# Recognizing the loops of a blue copper protein

A surface made largely of loops, with charged and greasy side chains side by side, poses an awkward chemical problem. A binder must cover the nonpolar groups while repaying each polar group for the water it displaces. The target here was a blue (type 1) copper domain-containing protein from Alphaproteobacteria, and the binder was an antibody Fv. All structures and outcomes below were computed, and no affinity was measured.

Target sequence: MLLVAAAELAGAAATHRIVQKGRAFGVGEIAINRGDTLLFTNEDEFLHQIYVASGGMTFDSNEQPPGQTIDVHFPSSGAFTVRCHIHPKMLLTVHVQ

Starting antibody: VH: EVQLQQSGAELVRPGALVKLSCKASGFISTNDSVHWVKQRPEQGLELIGWILLGNGKTIYDPKFQDKASITADTSSNTAYLQLSSLTSEDTAVYYCARRGNRKITYWGQGTTLTVSS VL: DIKMTQSPSSMSASLGESVTITCKASRDIEKSLSWYQQKPWKSPKTLIYYTDKLTDGVPSRFSGSGSGQDYSLTISSLESDDTATYYCLQRLFLPLTFGSGTKLELK

In silico complex, binder last:
């Protein structure tokens, strides 16, 4: 269908953009609703590899080259931690309501 | 377990074009990648490039940018390496290697390419 | 490109000895380094990833260490089966680059 009504987009799960730059996520934490998507974009000139190993969730992006975008979905309400295998100081706390 | 089966040996003339294949068996994640590695006789390993299977994005070593073309067919779990304008410098064994997690875990058996006039 | 300077290019050692192979990167590669073993006429095999993590099935006599620009692979209690060429690979900056290899022979 050509049309996705504005109400349908507003009623559909939301997408939240997270930028990886300077060996950091753009924010240290974020609150999202169940069913929402986090969209991670690698804006550094080197590889990242983001993962989640908390809250009963296991996810690994594998190698994420410059410009690569990764969609992450969270299975339940709760708190989750997104980290990078390459850059241990990178951390984003995700609160799913 | 994942196994990588590469296409058979090739004997080709200078200036020709060849397409090598690497078929993966077993489970394939959309986050997986396939790497291609060149090894000339009595020489070390050189990375040619790789492809992300989920979106088809390719990354090349600059010295292979005009020599190699990497593609994949996700319906058949097969990656391809196409080499053009072949010269004797292209005579080598070519390996595919599958990258899933943060490690390269699986290597194909290698394909010998001989460029001879 | 990141230059990986691997040394020595070759070495001989006796059964039961320990040997150390080094790789120096031209930049800080933040421990993003793997080690591979290639026996004659065989495909390479991954030994170690992320500096010091052993791949499943690799004997504990293989160990890796390093940080920044300087990395090493140590093989303790050498066995005849360790005759091979060993390569490092940096996996942080594109293009990914191998060291030139170290050929290990047992006396």
């Amino acid at each position: 269908m050509l049309l996705v009504a504005a109400a349908e987009l507003a009623g559909a799960a939301a997408t939240h953009r997270i930028v990886q730059k300077g060996r950091a996520f753009g924010v240290g934490e974020i609150a999202i609703n169940r069913g929402d998507t986090l969209l991670f974009t690698n804006e550094d000139e080197f590889l990242h590899q983001i993962y989640v190993a908390s809250g009963g969730m296991t996810f690994d992006s594998n190698e994420q080259p410059p410009g690569q975008t990764i969609d992450v979905h969270f299975p339940s309400s709760g708190a989750f931690t997104v980290r990078c295998h390459i850059h241990p100081k990178m951390l984003l706390t995700v609160h799913v309501q | 377990e994942v196994q990588l089966q590469q296409s058979g040996a090739e004997l080709v003339r200078p200036g020709a074009l060849v397409k090598l294949s690497c078929k993966a068996s077993g489970f394939i994640s959309t986050n997986d990648s396939v790497h291609w590695v060149k090894q000339r006789p009595e020489q070390g390993l050189e990375l040619i490039g790789w492809i992300l299977l989920g979106n088809g994005k390719t990354i090349y070593d600059p010295k292979f940018q005009d020599k190699a073309s990497i593609t994949a067919d996700t319906s058949s779990n097969t990656a391809y390496l196409q080499l053009s304008s072949l010269t004797s410098e292209d005579t080598a064994v070519y390996y595919c290697a599958r990258r899933g997690n943060r490690k390269i875990t699986y290597w194909g058996q290698g394909t010998t390419l001989t460029v001879s006039s | 490109d990141i230059k990986m300077t691997q040394s020595p290019s070759s070495m001989s050692a006796s059964l039961g000895e320990s040997v150390t192979i080094t790789c120096k990167a031209s930049r800080d590669i933040e421990k993003s380094l793997s080690w591979y073993q290639q026996k004659p006429w065989k495909s390479p095999k991954t030994l170690i990833y992320y500096t010091d993590k052993l791949t499943d099935g690799v004997p504990s006599r293989f160990s890796g260490s390093g940080s920044g620009q300087d990395y090493s692979l140590t093989i303790s209690s050498l066995e005849s089966d360790d005759t091979a060429t060993y390569y490092c690979l940096q996996r942080l900056f594109l293009p990914l680059t191998f060291g030139s290899g170290t050929k290990l022979e047992l006396k």

Residues are numbered sequentially along each chain, without an antibody numbering scheme. Antibody residues are marked heavy or light.

## CDR-H3 and target Asn62

The first mutant, heavy G100V, replaced a glycine whose backbone hydrogen-bonded to target Asn62. Predicted affinity increased greatly, and the mutant became the running best.

Heavy Val100 made no persistent contact, but neighboring heavy Arg99 gained side-chain and backbone hydrogen bonds to Asn62, while contacts with target Ser61 and Leu47 lapsed elsewhere. Valine restricts a backbone much more than glycine does, so it may have held the loop in a useful shape.

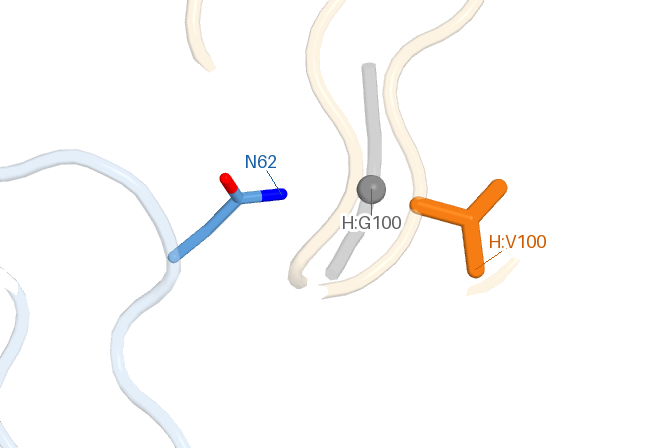
Heavy G100V near target Asn62, with the old side chain gray, the new one orange and target residues blue. Here and below, any dashes link polar atoms that lie close in one sampled model; the text counts only contacts that most of the models share.

## CDR-L3 and the Phe46–Leu47 patch

Light F93N changed a ring that rested against target Phe46. The modelled interaction got much weaker, and no reliable arrangement of the complex emerged. A small polar amide was probably a poor substitute for an aromatic face.

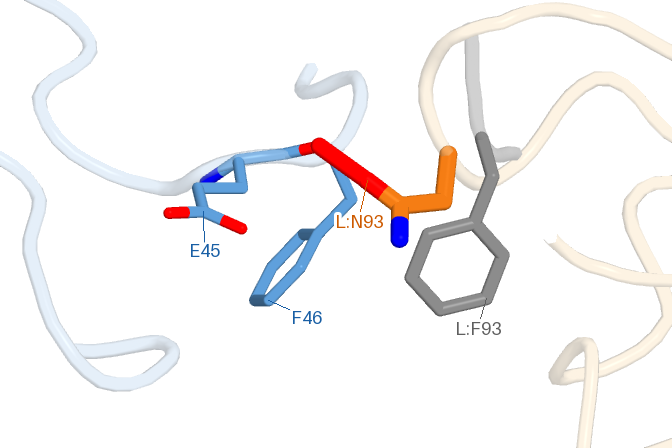
Light F93N beside target Glu45 and Phe46.

Next door, light L92M altered a leucine that touched target Phe46 and shared a backbone hydrogen bond with target Leu47. It came out far behind in the prediction, with its docking uncertain. Methionine is also hydrophobic, so the loss may have reflected its more flexible, unbranched shape.

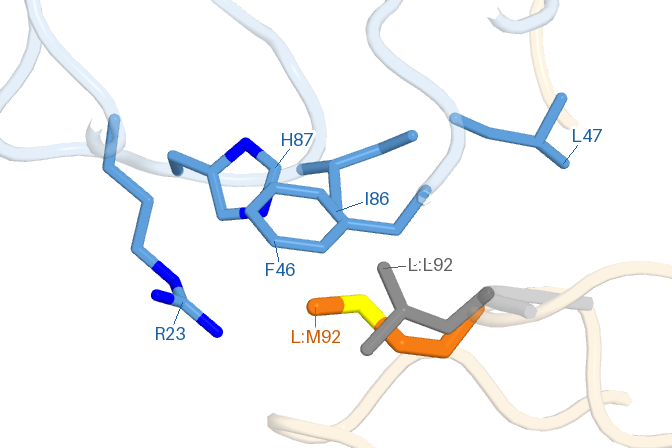
Light L92M among target Arg23, Phe46, Leu47, Ile86 and His87.

Heavy S33E was combined with light L94F. The serine had grazed target Asn62, and the leucine had lain against target Leu47 and Pro66. This mutant was much less likely to bind, by the model, which could not place it with confidence. Both side chains grew and one gained a charge, so crowding or repulsion was plausible, but neither mutation could be singled out.

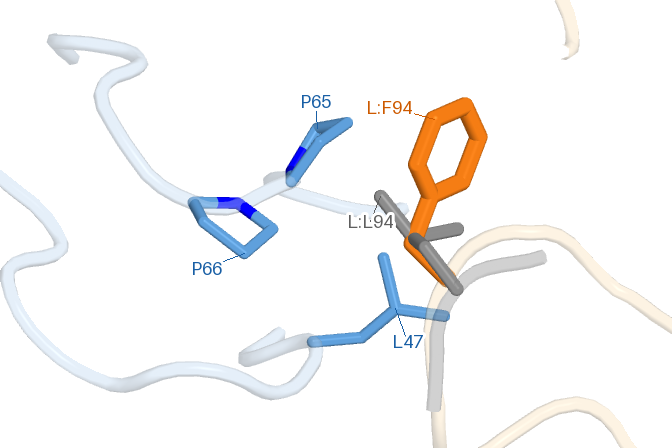
Light L94F with target Leu47, Pro65 and Pro66.

Light L92E put an acid in place of the leucine that met target Phe46 and Leu47. It was predicted to be severely damaging, and left no dependable complex to inspect. A carboxylate would probably have shed water without compensation against this nonpolar patch.

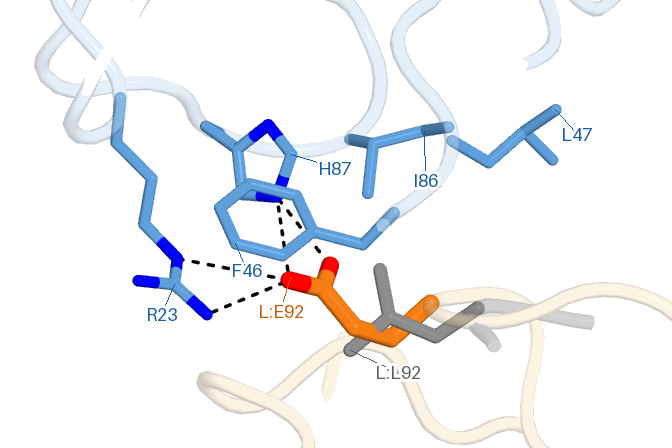
Light L92E among target Arg23, Phe46, Leu47, Ile86 and His87.

## CDR-H2 and the light-chain contacts

Heavy N55Y and light Y50N were made together. The asparagine had only brushed target Gln68 and Thr69, whereas the tyrosine had covered target Ile86 and hydrogen-bonded to its backbone. Predicted affinity decreased sharply.

Heavy Tyr55 reached target Ile70, and a few other contacts formed, but light Asn50 had no lasting partner and heavy Arg99 lost its backbone bond to target Asn62. Releasing Ile86 may have outweighed the gains, although the pairing left this unproven.

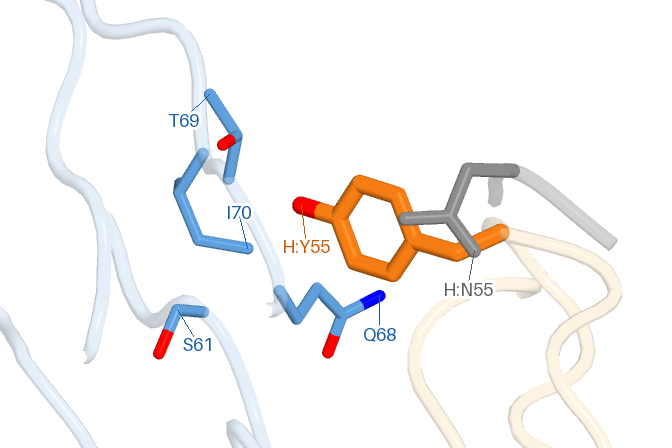
Heavy N55Y near target Ser61, Gln68, Thr69 and Ile70.

Heavy L52F and light L96F exchanged two leucines for rings. The former had contacted target Pro65, and the latter had just reached target Leu47. The pair came out far behind in the prediction, without a trustworthy binding geometry. Either ring might have been too bulky.

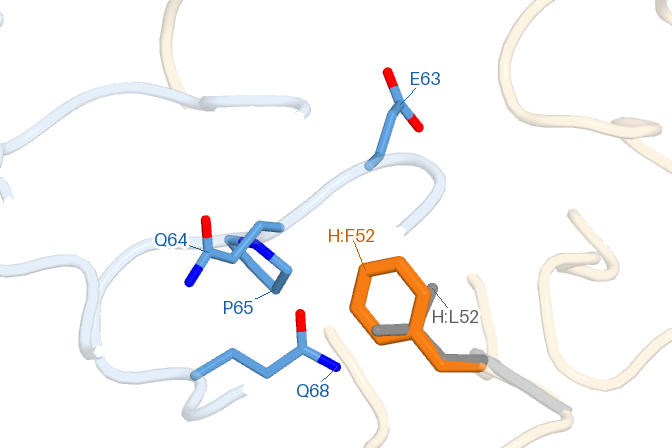
Heavy L52F laid onto the earlier design's pose, with target Glu63, Gln64, Pro65 and Gln68.

## Along CDR-H3

Heavy I104S changed a residue with no regular hold on the target. It was predicted to be advantageous and was carried forward.

The serine also stayed out of contact. Elsewhere, heavy Ser33 and His35 gained hydrogen bonds to target Glu63, heavy Leu52 traded target Pro65 for Asn62, and light Leu94 left target Pro66. The effect was apparently indirect, perhaps a resettling of the loops that gave Glu63 more partners.

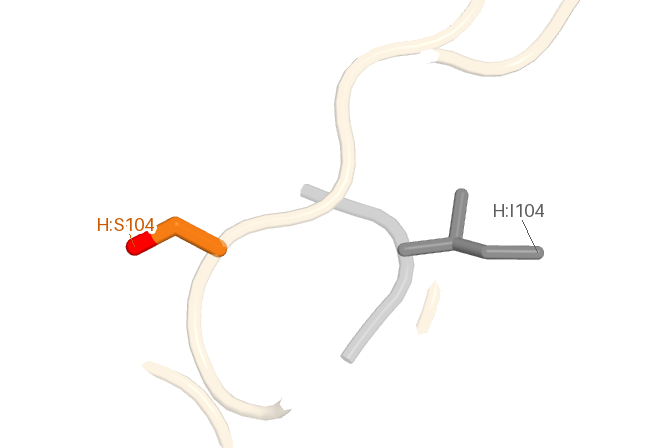
Heavy I104S, with the old binder laid onto the new pose and no target residue close enough to be drawn.

Heavy R102I replaced an arginine that lay against target His85 and hydrogen-bonded to its backbone. The modelled interaction got stronger, making this mutant the running best.

Isoleucine kept the His85 contact, and its backbone bonded to target Asp60. Heavy Asn101 also met Asp60, heavy Asn31 regained target Ser61, and heavy Val100 formed a backbone bond to target Asn62, which heavy Leu52 released. A compact hydrocarbon may have covered His85 at less cost than a long, charged chain.

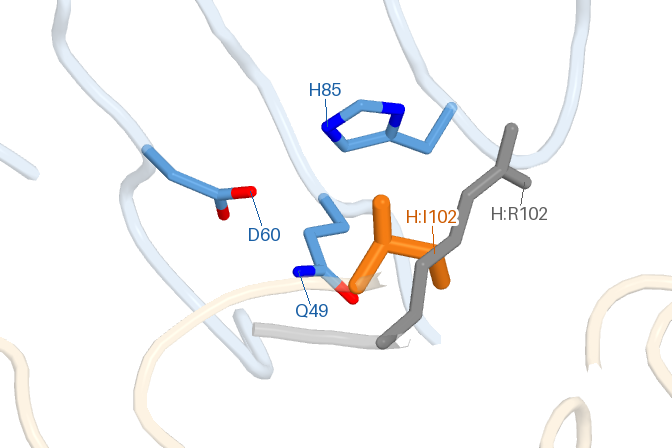
Heavy R102I with target Gln49, Asp60 and His85.

Heavy V100G restored the original glycine where valine now bonded to target Asn62 through its backbone. Predicted affinity decreased steeply, and the model no longer settled on a pose. Glycine could offer the same backbone bond, so the result again suggested that valine helped by shaping the loop.

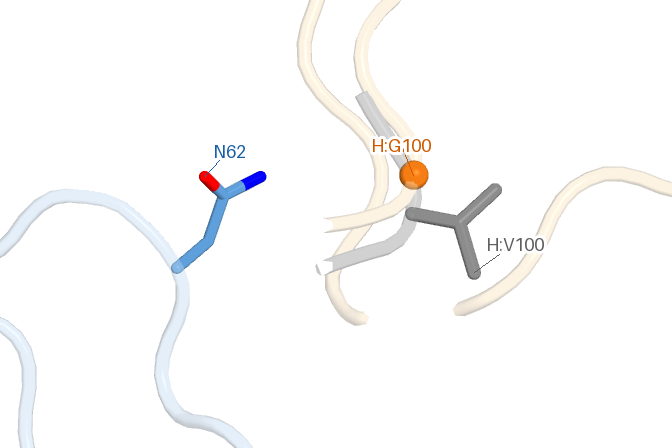
Heavy V100G beside target Asn62.

## CDR-H1, CDR-H2 and the light-chain loops

Heavy N31I and S33F changed two polar residues at once. Heavy Asn31 had touched target Ser61 and hydrogen-bonded with Asp60 and Asn62, while heavy Ser33 had bonded to target Glu63. The mutant was far less likely to bind, by the model, and its placement was unresolved. Neither new side chain could hydrogen-bond, which probably suited this polar stretch badly, though their separate effects were unknown.

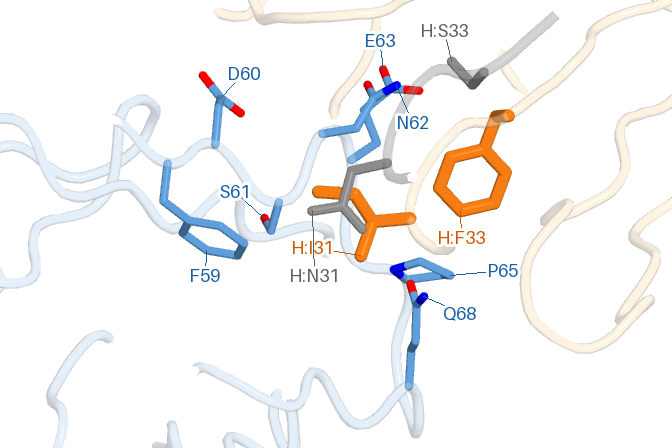
Heavy N31I and S33F with target Phe59, Asp60, Ser61, Asn62, Glu63, Pro65 and Gln68.

Heavy L52N was paired with light E30D. The leucine had by now only skimmed target Gln68, and the glutamate had made a salt bridge with target Arg23 and a hydrogen bond to His87. The pair came out ahead in the prediction, and both mutations joined the running best.

Light Asp30 kept both interactions and also nestled against His87. Heavy Asn52 lay loosely beside target Ser61, Asn62 and Glu63, while the recent contacts gained by heavy Asn31, Val100 and Asn101 disappeared. The shorter acid may have fitted more snugly, or the amide may have suited its polar surroundings; the credit could not be divided.

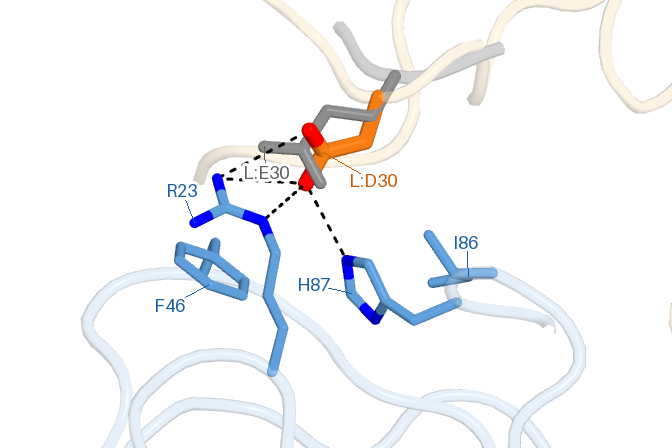
Light E30D with target Arg23, Phe46, Ile86 and His87.

Heavy S33D exchanged the hydroxyl bonded to target Glu63 for a carboxylate. The modelled interaction got weaker. Aspartate touched target Asn62 and bonded to the Glu63 backbone, but it also brought two negative charges close together, the likely source of the penalty.

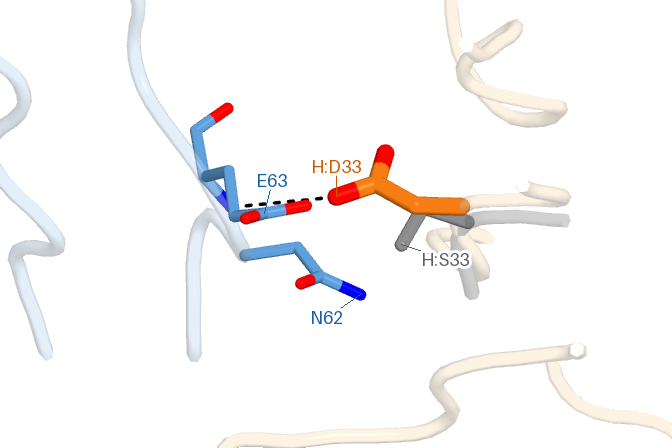
Heavy S33D beside target Asn62 and Glu63.

Light Y50H and L92F altered the tyrosine holding target Ile86 and the leucine adjoining target Phe46 and Leu47. Together they were predicted to be damaging.

Light Phe92 preserved the leucine's interactions and added contacts with target Ile86 and His87. Light His50 still touched Ile86 but lost the hydrogen bond to its backbone. That loss could explain the decline, leaving the phenylalanine's own effect open.

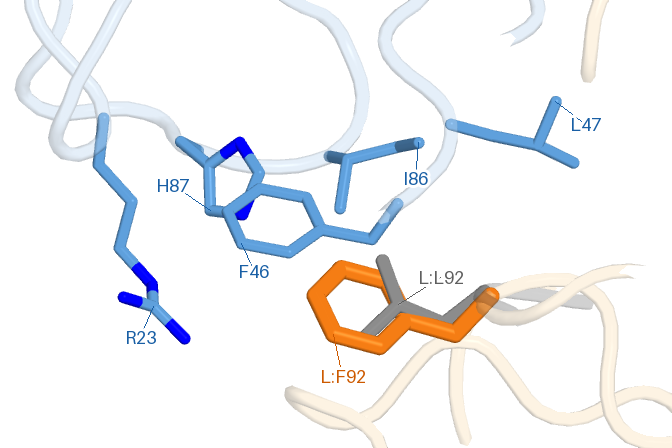
Light L92F among target Arg23, Phe46, Leu47, Ile86 and His87.

Heavy N52I replaced the amide lying lightly against target Ser61, Asn62 and Glu63. Predicted affinity decreased greatly, and no convincing complex was found. Leucine had been accommodated here, so hydrophobicity alone was an insufficient explanation. Isoleucine's branch close to the backbone may have fitted poorly.

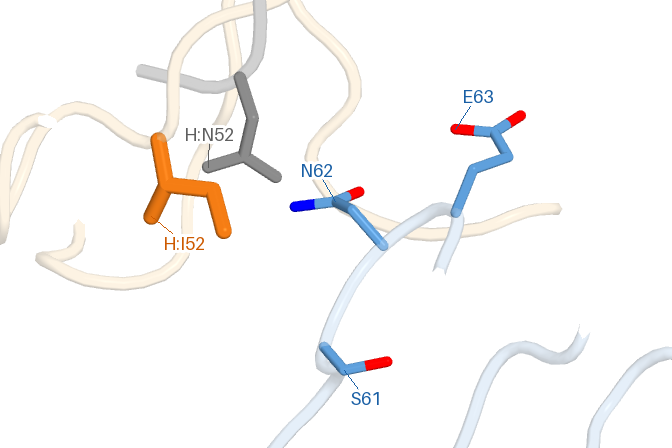
Heavy N52I near target Ser61, Asn62 and Glu63.

Heavy S33G with light Y50H removed two hydroxyls, from residues that had hydrogen-bonded to target Glu63 and the Ile86 backbone, respectively. The mutant was less likely to bind, by the model.

Glycine merely brushed target Asn62, and histidine again touched Ile86 without bonding to it. Heavy Asn31 shifted its hydrogen bonds from target Asp60 and Asn62 to the backbones of Ser61 and Glu63, and heavy Arg99 lost a bond to Asn62. Either missing hydroxyl could have contributed.

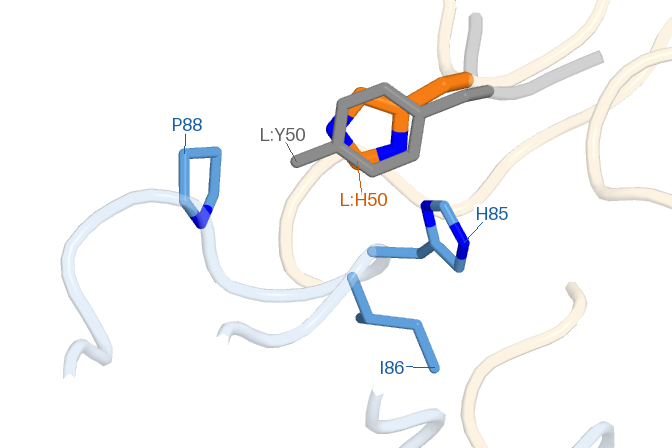
Light Y50H with target His85, Ile86 and Pro88.

## CDR-L3 and target Glu63

Light L96R introduced a positive charge where leucine had made glancing contact with target Leu47. The modelled interaction got much weaker.

The arginine did form a salt bridge with target Glu63. However, heavy Ser33 and His35 lost their hydrogen bonds to that glutamate, and heavy Arg99 lost its backbone bond to target Asn62. Glu63 already paired with heavy Arg99 and light Arg91, so another arginine probably disrupted a well-supplied network.

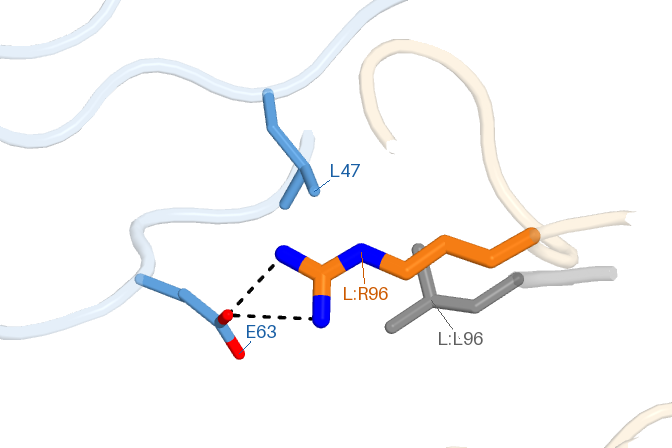
Light L96R with target Leu47 and Glu63.

## The assembled interface

The best design overall carried heavy L52N, G100V, R102I and I104S, together with light E30D. It came out far ahead of the starting antibody in the prediction, and its interface was modelled with confidence.

Final antibody: VH: EVQLQQSGAELVRPGALVKLSCKASGFISTNDSVHWVKQRPEQGLELIGWINLGNGKTIYDPKFQDKASITADTSSNTAYLQLSSLTSEDTAVYYCARRVNIKSTYWGQGTTLTVSS VL: DIKMTQSPSSMSASLGESVTITCKASRDIDKSLSWYQQKPWKSPKTLIYYTDKLTDGVPSRFSGSGSGQDYSLTISSLESDDTATYYCLQRLFLPLTFGSGTKLELK

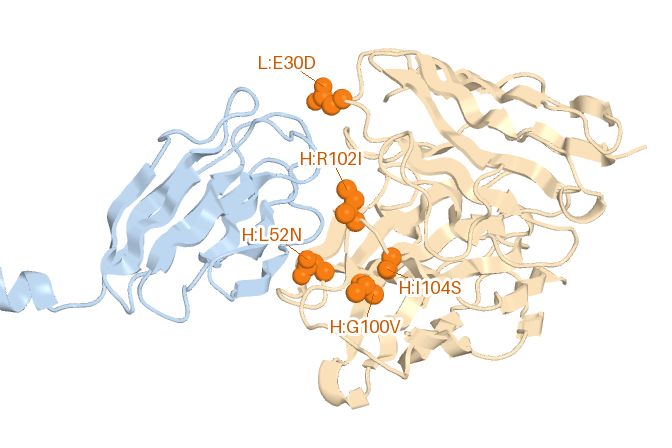
The whole final complex, with the target pale blue, the binder pale orange and side chains that differ from the start as orange spheres.

## What this target wants from a binder

The predictions favored a polar network around target Asn62 and Glu63. Heavy Arg99 and light Arg91 supplied positive charge, heavy Ser33 and His35 supplied hydrogen bonds, and heavy Asn31 engaged Asp60 and Asn62. Behind these contacts, the model preferred valine to glycine at heavy 100 and serine to isoleucine at heavy 104, probably through effects on loop shape.

The favored cover for target Phe46 and Leu47 was nonpolar: light Leu92, Phe93 and Leu94. Heavy Ile102 suited target His85, and an acid at light 30 met target Arg23 and His87. Light Tyr50 gave target Ile86 both a ring and a hydrogen bond, and every mutant lacking it fell behind, although each carried a second mutation. Light Asp30 and heavy Asn52 were likewise supported only as a pair.

The predictions argued against an acid at heavy 33, isoleucine at heavy 52, arginine at light 96, polar replacements at light 92 or 93, and even methionine at light 92. A new contact or salt bridge was no assurance of higher predicted affinity when existing hydrogen bonds were lost with it.